# Side chain by side chain: a nanobody against a muconolactone isomerase domain protein

Our starting design was a 125-residue nanobody, set against a largely helical surface of a bacterial muconolactone isomerase domain-containing protein.

Target: MQRETHAQSANPPTPTTKILAIGTLNPGVDPAAARAILPIEVRETVKLYLDGKIDQWYSLQGRPGVAFILNVTDAAAAHAMLEKLPLGQAHLMSFELTPLAPLNPLR

Starting nanobody: EVQLLESGGGEVQPGGSLRLSCAASGFTFSESSMSWYRQAPGKQREWVSTILTNGLGFYAESVKGRFTISRDNAKNTLYLQMSSLRAEDTAVYYCAKFERISDSTTYRSKVRAYWGQGTLVTVKP

A model of the two together, with the target as the first chain:
């Protein structure tokens, strides 16, 4: 939701252009369940990548999890999309989303 | 109100078969993944199988090839067909459903679990 300010600003807020999504396993998850589902999870994330929804994808270093840079810019839609992946449907993984914009050097 | 009621447990000889059922109500069954868990005496509850909304099933290694998860969306019922049963399969079997609880301020959801009462499966020596 865009919020108008009455401050003396000449520029509108920079729109979201990417979303960072950090996915981690939920606490107390049976690792056997995650391990069994992960191969299909990977296939489904490849489909999102090929469909242009995921721009970049990484494993987290030093802990279990993934980092995605998403081309989807609506955070609610992005969250719903990721939660429909198999690990999300089985409620074994959760994503935290951070909307991003290009670096603004004039701030 | 989410309700899950398992049935179909009982005593069986090794190598035998049982079919467990879980009657579900209080949510849109066809839009929810469903899982089976089990707990043997003195052990932690362990995952057995999960079925996604599209019908794709996943299994723990210890049961793969012997157990089949399925669902009937018209009857709001989850099934577990168990065959080639072994003494190690003796446990209380639980039907499980999970629900997201959204936090409107952080784009993060928490997960709430719903469990049935369980149905006892005993594989006699």
């Amino acid at each position: 939701m865009q919020r108008e300010t009455h401050a003396q600003s000449a520029n509108p807020p920079t729109p979201t252009t990417k979303i960072l999504a950090i996915g981690t396993l939920n606490p107390g998850v049976d690792p056997a369940a995650a391990r069994a589902i992960l191969p299909i999870e990977v296939r489904e994330t490849v489909k999102l990548y090929l469909d242009g929804k995921i721009d970049q994808w990484y494993s987290l270093q030093g802990r279990p999890g993934v980092a995605f840079i998403l081309n989807v810019t609506d955070a609610a839609a992005a969250h719903a999309m990721l939660e429909k992946l198999p690990l999300g449907q089985a409620h074994l993984m959760s994503f935290e989303l951070t909307p991003l914009a290009p670096l603004n050097p004039l701030r | 109100e989410v309700q899950l009621l398992e049935s179909g447990g009982g005593e069986v000889q090794p190598g035998g078969s049982l079919r467990l059922s879980c009657a579900a109500s209080g949510f849109t069954f066809s839009e929810s993944s469903m899982s089976w868990y089990r707990q043997a005496p003195g052990k932690q509850r362990e995952w057995v199988s999960t079925i996604l909304t599209n019908g794709l099933g996943f299994y723990a290694e210890s049961v793969k090839g012997r157990f089949t998860i399925s669902r009937d969306n018209a009857k709001n019922t989850l099934y577990l067909q168990m065959s080639s049963l072994r003494a190690e399969d003796t446990a209380v079997y639980y039907c499980a459903k999970f629900e997201r609880i959204s936090d409107s301020t952080t784009y993060r959801s928490k997960v709430r679990a719903y469990w049935g009462q369980g149905t006892l499966v005993t594989v006699k020596p």

Numbering runs sequentially along each chain and follows no antibody scheme. The binder's framework residue Trp47 lay against target Asp30, Ala32, Ala33 and Ala36, while Ser33 in CDR1 hydrogen-bonded to the backbone of target Gln89. CDR2 covered the target's Ile37, Ile40, Pro86 and Gln89, and CDR3 reached its Ala75, Glu83 and His91.

All structures here were predicted, and all outcomes were computed from their interfaces rather than measured. Each mutant carried one replacement in the binder and was compared with the reference, the best design up to that point.

## 1. Phe98Tyr

Phe98Tyr, in CDR3, left the prediction essentially unchanged, and the starting design remained the reference. Either ring rested against target His91, and the added hydroxyl found no new partner.

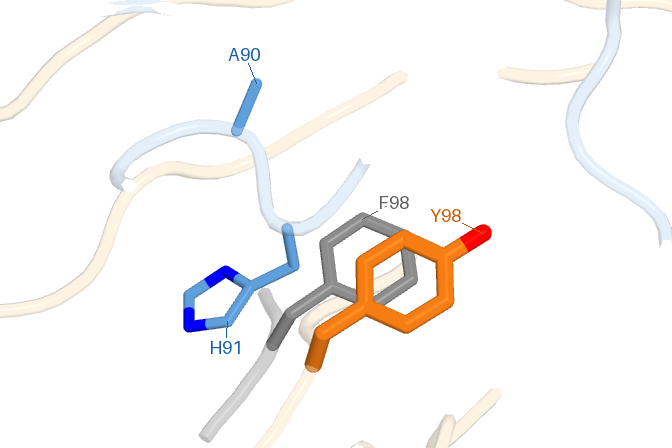
Phe98Tyr, with the old side chain in gray, the new one in orange, and target Ala90 and His91 in blue. These views use one predicted model apiece and draw its polar contacts as dashes; the text counts only contacts that most of the models share.

## 2. Ser109His

Further along CDR3, Ser109His made no appreciable difference and was not kept. Serine had only grazed target His79, Glu83 and Ser94, and histidine made no consistent contact, so there seemed little to lose or gain.

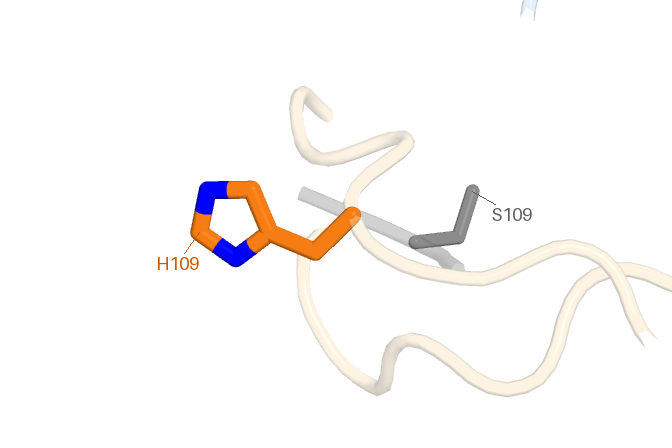
Ser109His, with the old binder overlaid on the new pose and no target residue near enough to draw.

## 3. Leu56Ile

Leu56Ile, in CDR2, brought a predicted loss and was dropped. Leucine had leaned on target Ile40. Isoleucine branches closer to the backbone and may have fitted less easily, but the mutant could not be placed reliably, so the cause stayed uncertain.

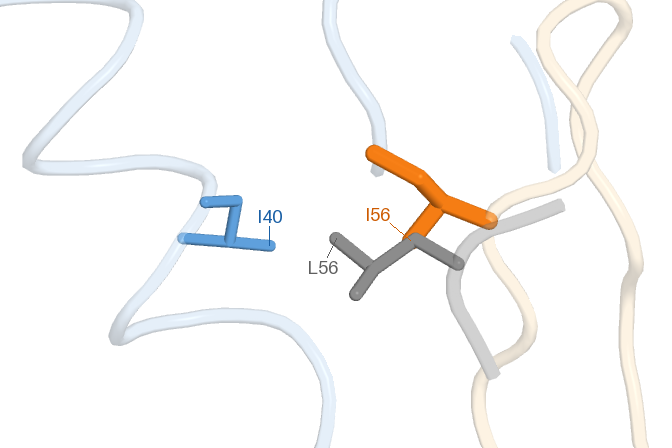
Leu56Ile beside target Ile40.

## 4. Arg100Gln

With Arg100Gln in CDR3, the modelled interface held level, and the reference stayed. Arginine had touched target Glu83 and His91, forming a salt bridge with the former and a hydrogen bond to the backbone of target Gly88. Glutamine kept only the packing against Glu83. Arginine's polar bonds apparently brought little net benefit, as often happens where water competes for the same groups.

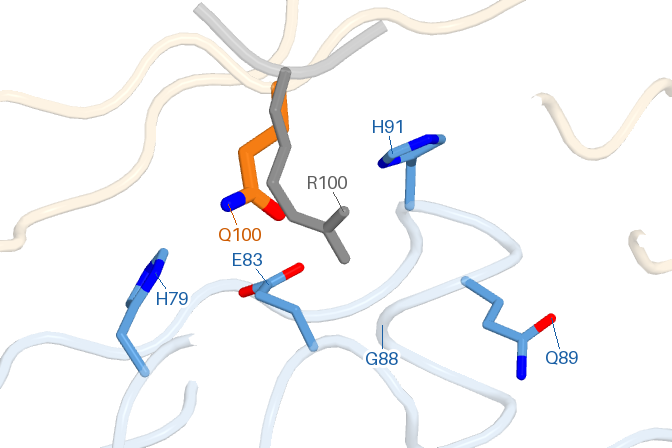
Arg100Gln among target His79, Glu83, Gly88, Gln89 and His91.

## 5. Leu52Phe

Leu52Phe, in CDR2, produced a predicted gain and became the reference. Leucine had contacted target Pro86 and Gln89. Phenylalanine kept both and extended to target Ile37 and Ala90. The broader ring probably covered this mostly nonpolar patch more fully, enough to outweigh a lost hydrogen bond from binder Thr53 to target Gln89.

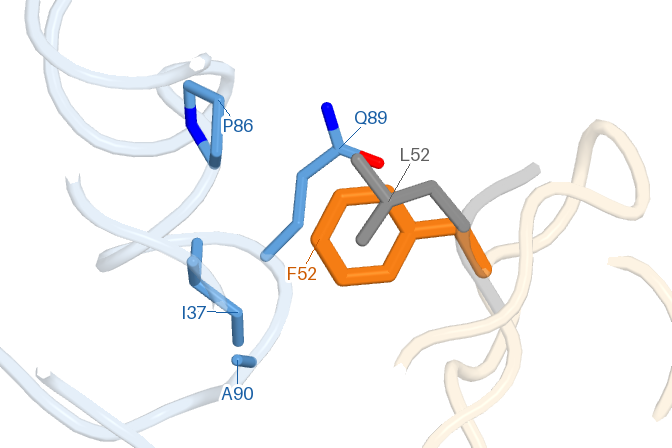
Leu52Phe with target Ile37, Pro86, Gln89 and Ala90.

## 6. Arg108Tyr

Arg108Tyr, in CDR3, made the nanobody less likely to bind, by the model, so arginine stayed. Its salt bridge with target Glu96 gave way to simple packing against the same residue. A neutral ring was presumably a poorer partner for that carboxylate than a positive charge.

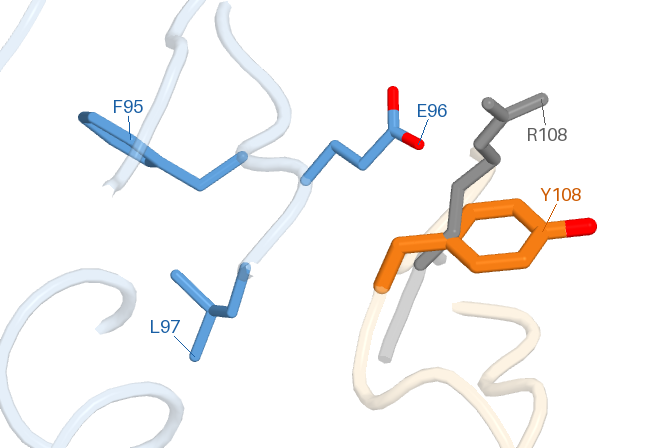
Arg108Tyr alongside target Phe95, Glu96 and Leu97.

## 7. Arg100Thr

With Arg100Thr, the modelled interface improved, and the replacement was carried forward. In the reference, arginine had formed a salt bridge with target Glu83 and hydrogen bonds to the target's Ser94 and its Gly88 and Met93 backbones. Threonine instead hydrogen-bonded to target His91 through both backbone and side chain. Nearby, binder Ser102 gained contact with target His79 and a hydrogen bond to target Glu83.

Since glutamine had made no difference earlier, removing the charge was probably not enough. The short, hydroxyl-bearing side chain may have let the loop settle more closely.

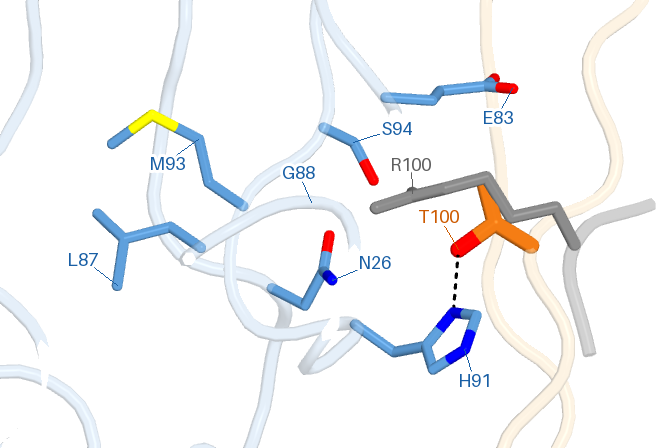
Arg100Thr with nearby target residues, including Glu83, Gly88, His91, Met93 and Ser94.

## 8. Ser102Tyr

The CDR3 mutant Ser102Tyr was more likely to bind, by the model, and took over as the reference. Tyrosine gave up serine's hydrogen bond to target Glu83 but still lay against target His79. An aromatic ring offers histidine a broad, flat surface, which may have been worth more than that bond.

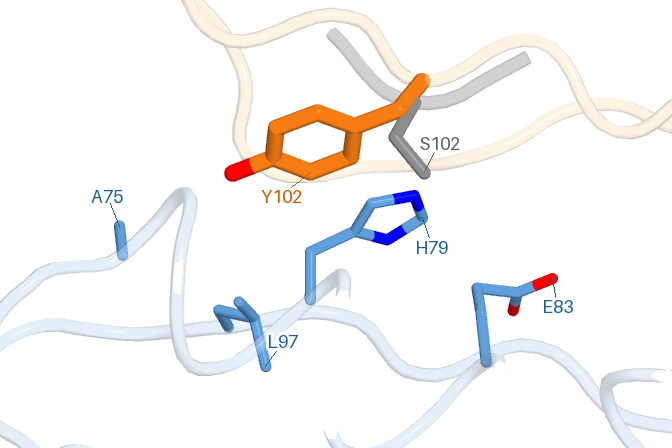
Ser102Tyr near target Ala75, His79, Glu83 and Leu97.

## 9. Tyr102Lys

At the same position, Tyr102Lys gave a predicted loss, and tyrosine was retained. Lysine maintained contact with target His79 and added a salt bridge to target Glu83, while binder Val111 came against target His91. These additions did not explain the result. Perhaps they could not repay losing the ring and immobilizing a flexible, charged chain.

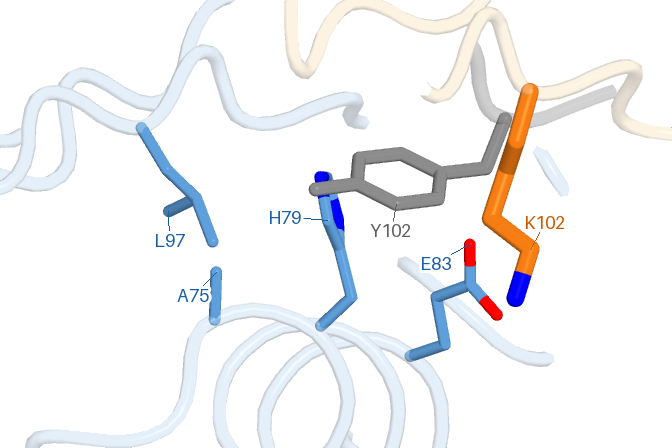
Tyr102Lys near target Ala75, His79, Glu83 and Leu97.

## 10. Phe52Tyr

Back in CDR2, Phe52Tyr caused the modelled interface to deteriorate and was set aside. Tyrosine met the same target residues as phenylalanine and added a hydrogen bond to the backbone of target Pro86. Stripping water from a hydroxyl in these nonpolar surroundings may have cost more than the bond returned.

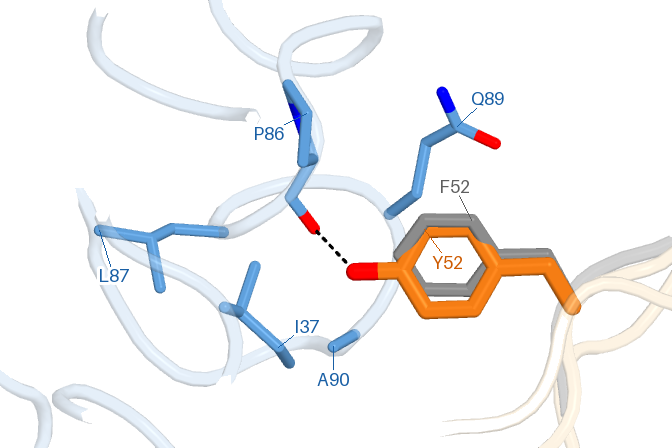
Phe52Tyr with target Ile37, Pro86, Leu87, Gln89 and Ala90.

## 11. Ser109Ile

Ser109Ile led to a large predicted loss, so serine remained. Where serine had merely brushed the surface, isoleucine pressed against target Ser94 and Phe95. Meanwhile, binder Tyr107 lost its backbone-to-backbone hydrogen bond with target Leu97, and binder Arg108 lost its packing against target Glu96.

Histidine had been tolerated in the starting design, so size alone seemed an unlikely cause. Isoleucine's branching next to the backbone may have pried the loop away from the target's strand.

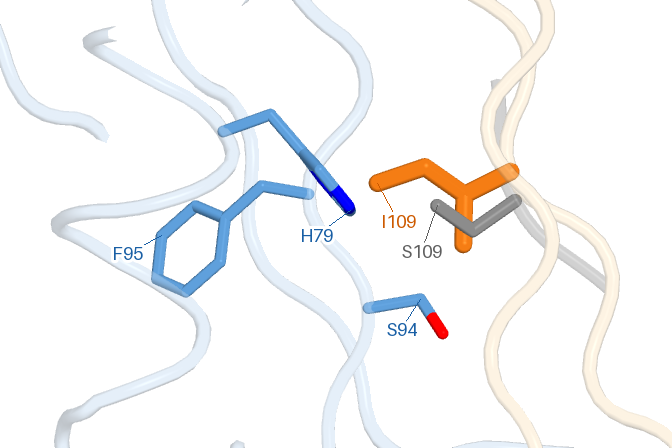
Ser109Ile beside target His79, Ser94 and Phe95.

## 12. Phe58Tyr

With Phe58Tyr in CDR2, the modelled interface deteriorated sharply, and the reference stood. Both rings contacted target Ile37 and Ile40, so the contacts offered no explanation. One possibility is that a polar hydroxyl was poorly accommodated beside this hydrophobic helix face.

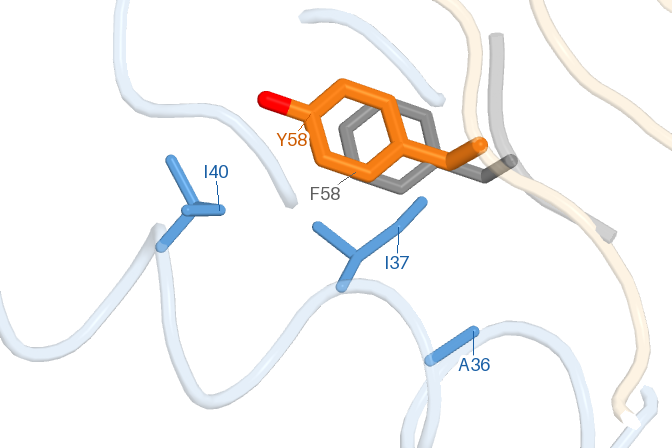
Phe58Tyr with target Ala36, Ile37 and Ile40.

## 13. Phe58Ala

Phe58Ala left the nanobody far less likely to bind, by the model, and was discarded. Alanine scarcely reached target Ile37 and Ile40. Binder Phe52 also lost contact with target Ala90, as did binder Val111 with target Asn26. New contacts from binder Ser33 and Thr53 to target Gln89, and from binder Leu56 to target Ile40, did not compensate. Together with the tyrosine result, this suggested a need for both bulk and nonpolar character.

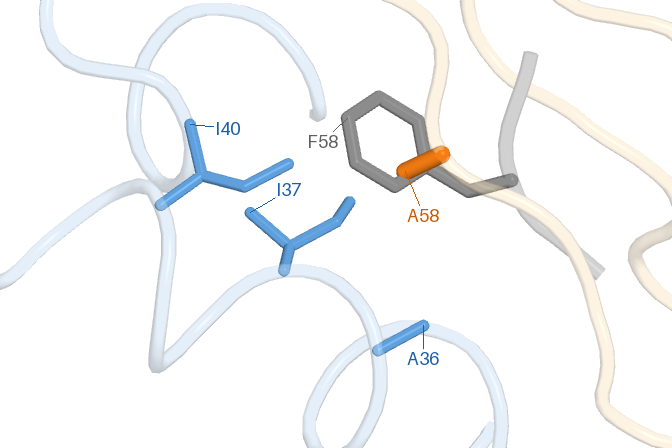
Phe58Ala with target Ala36, Ile37 and Ile40.

## 14. Phe52Thr

Phe52Thr came with a steep predicted loss and went no further. Of the ring's partners, threonine retained only target Gln89. Binder Trp47 lost its hold on target Asp30 and Ala32 and picked up target Ile37, while binder Ser33 and Thr50 gained packing against target Gln89 and Ala90, respectively. The neighbors seemed to rearrange around a gap that a small polar residue could not fill.

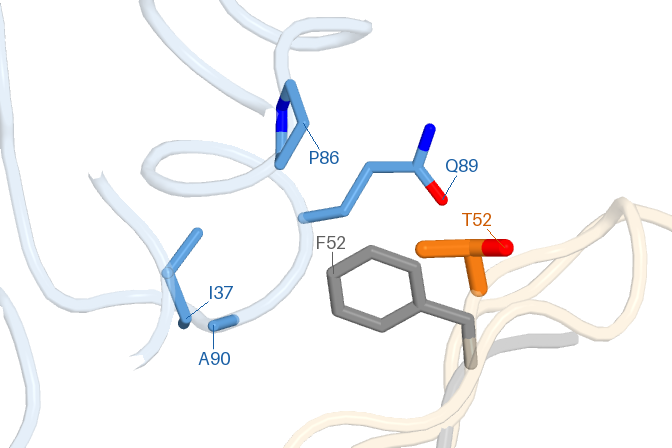
Phe52Thr with target Ile37, Pro86, Gln89 and Ala90.

## 15. Phe52Leu

Phe52Leu restored the starting residue, and the modelled interface deteriorated, so phenylalanine stayed. Leucine touched only target Pro86, although binder Thr53 recovered its hydrogen bond to target Gln89. The ring's wider coverage appeared to matter even after the changes in CDR3.

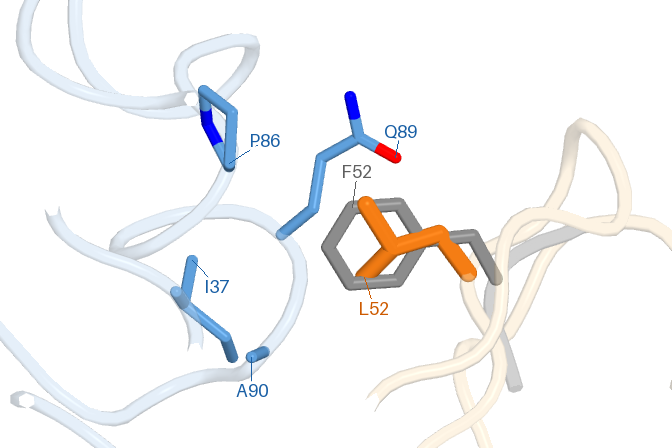
Phe52Leu with target Ile37, Pro86, Gln89 and Ala90.

## 16. Tyr102Met

The Tyr102Met mutant was less likely to bind, by the model, and was not adopted. Methionine kept the contact with target His79 and also reached target Leu97, while binder Ser109 gained a hydrogen bond to the backbone of target Phe95. As with lysine, the added contacts did not account for the loss, which suggested that a flat ring suited this site better than a flexible chain.

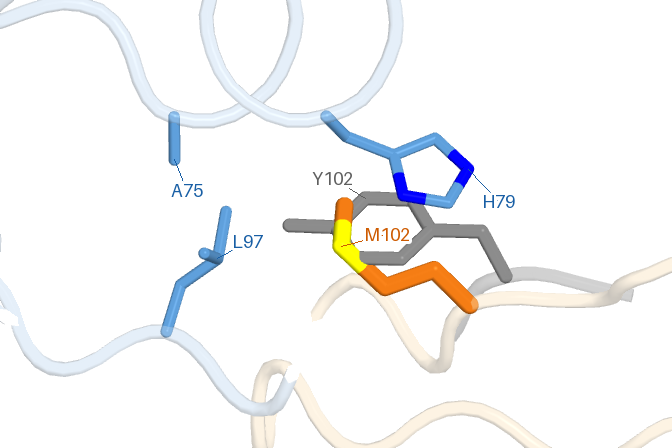
Tyr102Met near target Ala75, His79 and Leu97.

## What this target wants from a binder

The best design combined Leu52Phe, Arg100Thr and Ser102Tyr. It showed a large predicted gain over the start, with a confidently modelled interface.

Final nanobody: EVQLLESGGGEVQPGGSLRLSCAASGFTFSESSMSWYRQAPGKQREWVSTIFTNGLGFYAESVKGRFTISRDNAKNTLYLQMSSLRAEDTAVYYCAKFETIYDSTTYRSKVRAYWGQGTLVTVKP

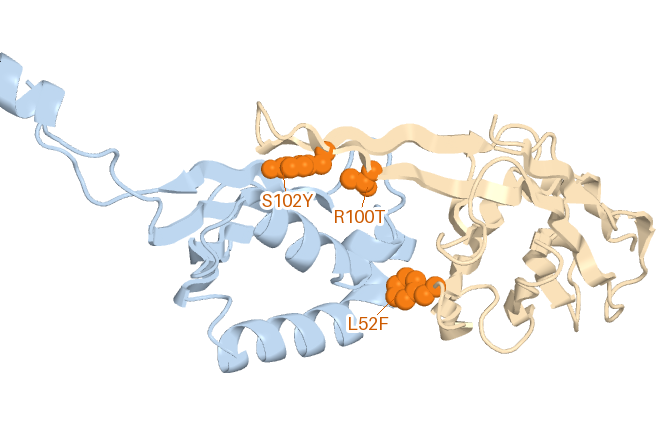
The whole final complex, with the target in pale blue, the binder in pale orange, and the side chains from Leu52Phe, Arg100Thr and Ser102Tyr as orange spheres.

The predictions favored large, nonpolar rings in CDR2: Phe52 against target Ile37, Pro86, Gln89 and Ala90, and Phe58 against target Ile37 and Ile40. In CDR3, they favored a short hydrogen-bonding residue, Thr100, beside target His91; an aromatic one, Tyr102, on target His79; and a positive one, Arg108, opposite target Glu96.

Binder Phe98 rested on target His91, where tyrosine did about as well. Binder Ser33, Trp47, Tyr107 and Val111 also formed part of the interface, but were never varied, so their preferences remained untested.

The model disfavored smaller side chains or an added hydroxyl at binder positions 52 and 58, flexible chains in place of the ring at 102, and isoleucine at 109 or, less certainly, at 56. Extra contacts were no guarantee of a predicted gain. The favored design kept the hydrophobic patch covered and the CDR3 backbone paired with the target's strand.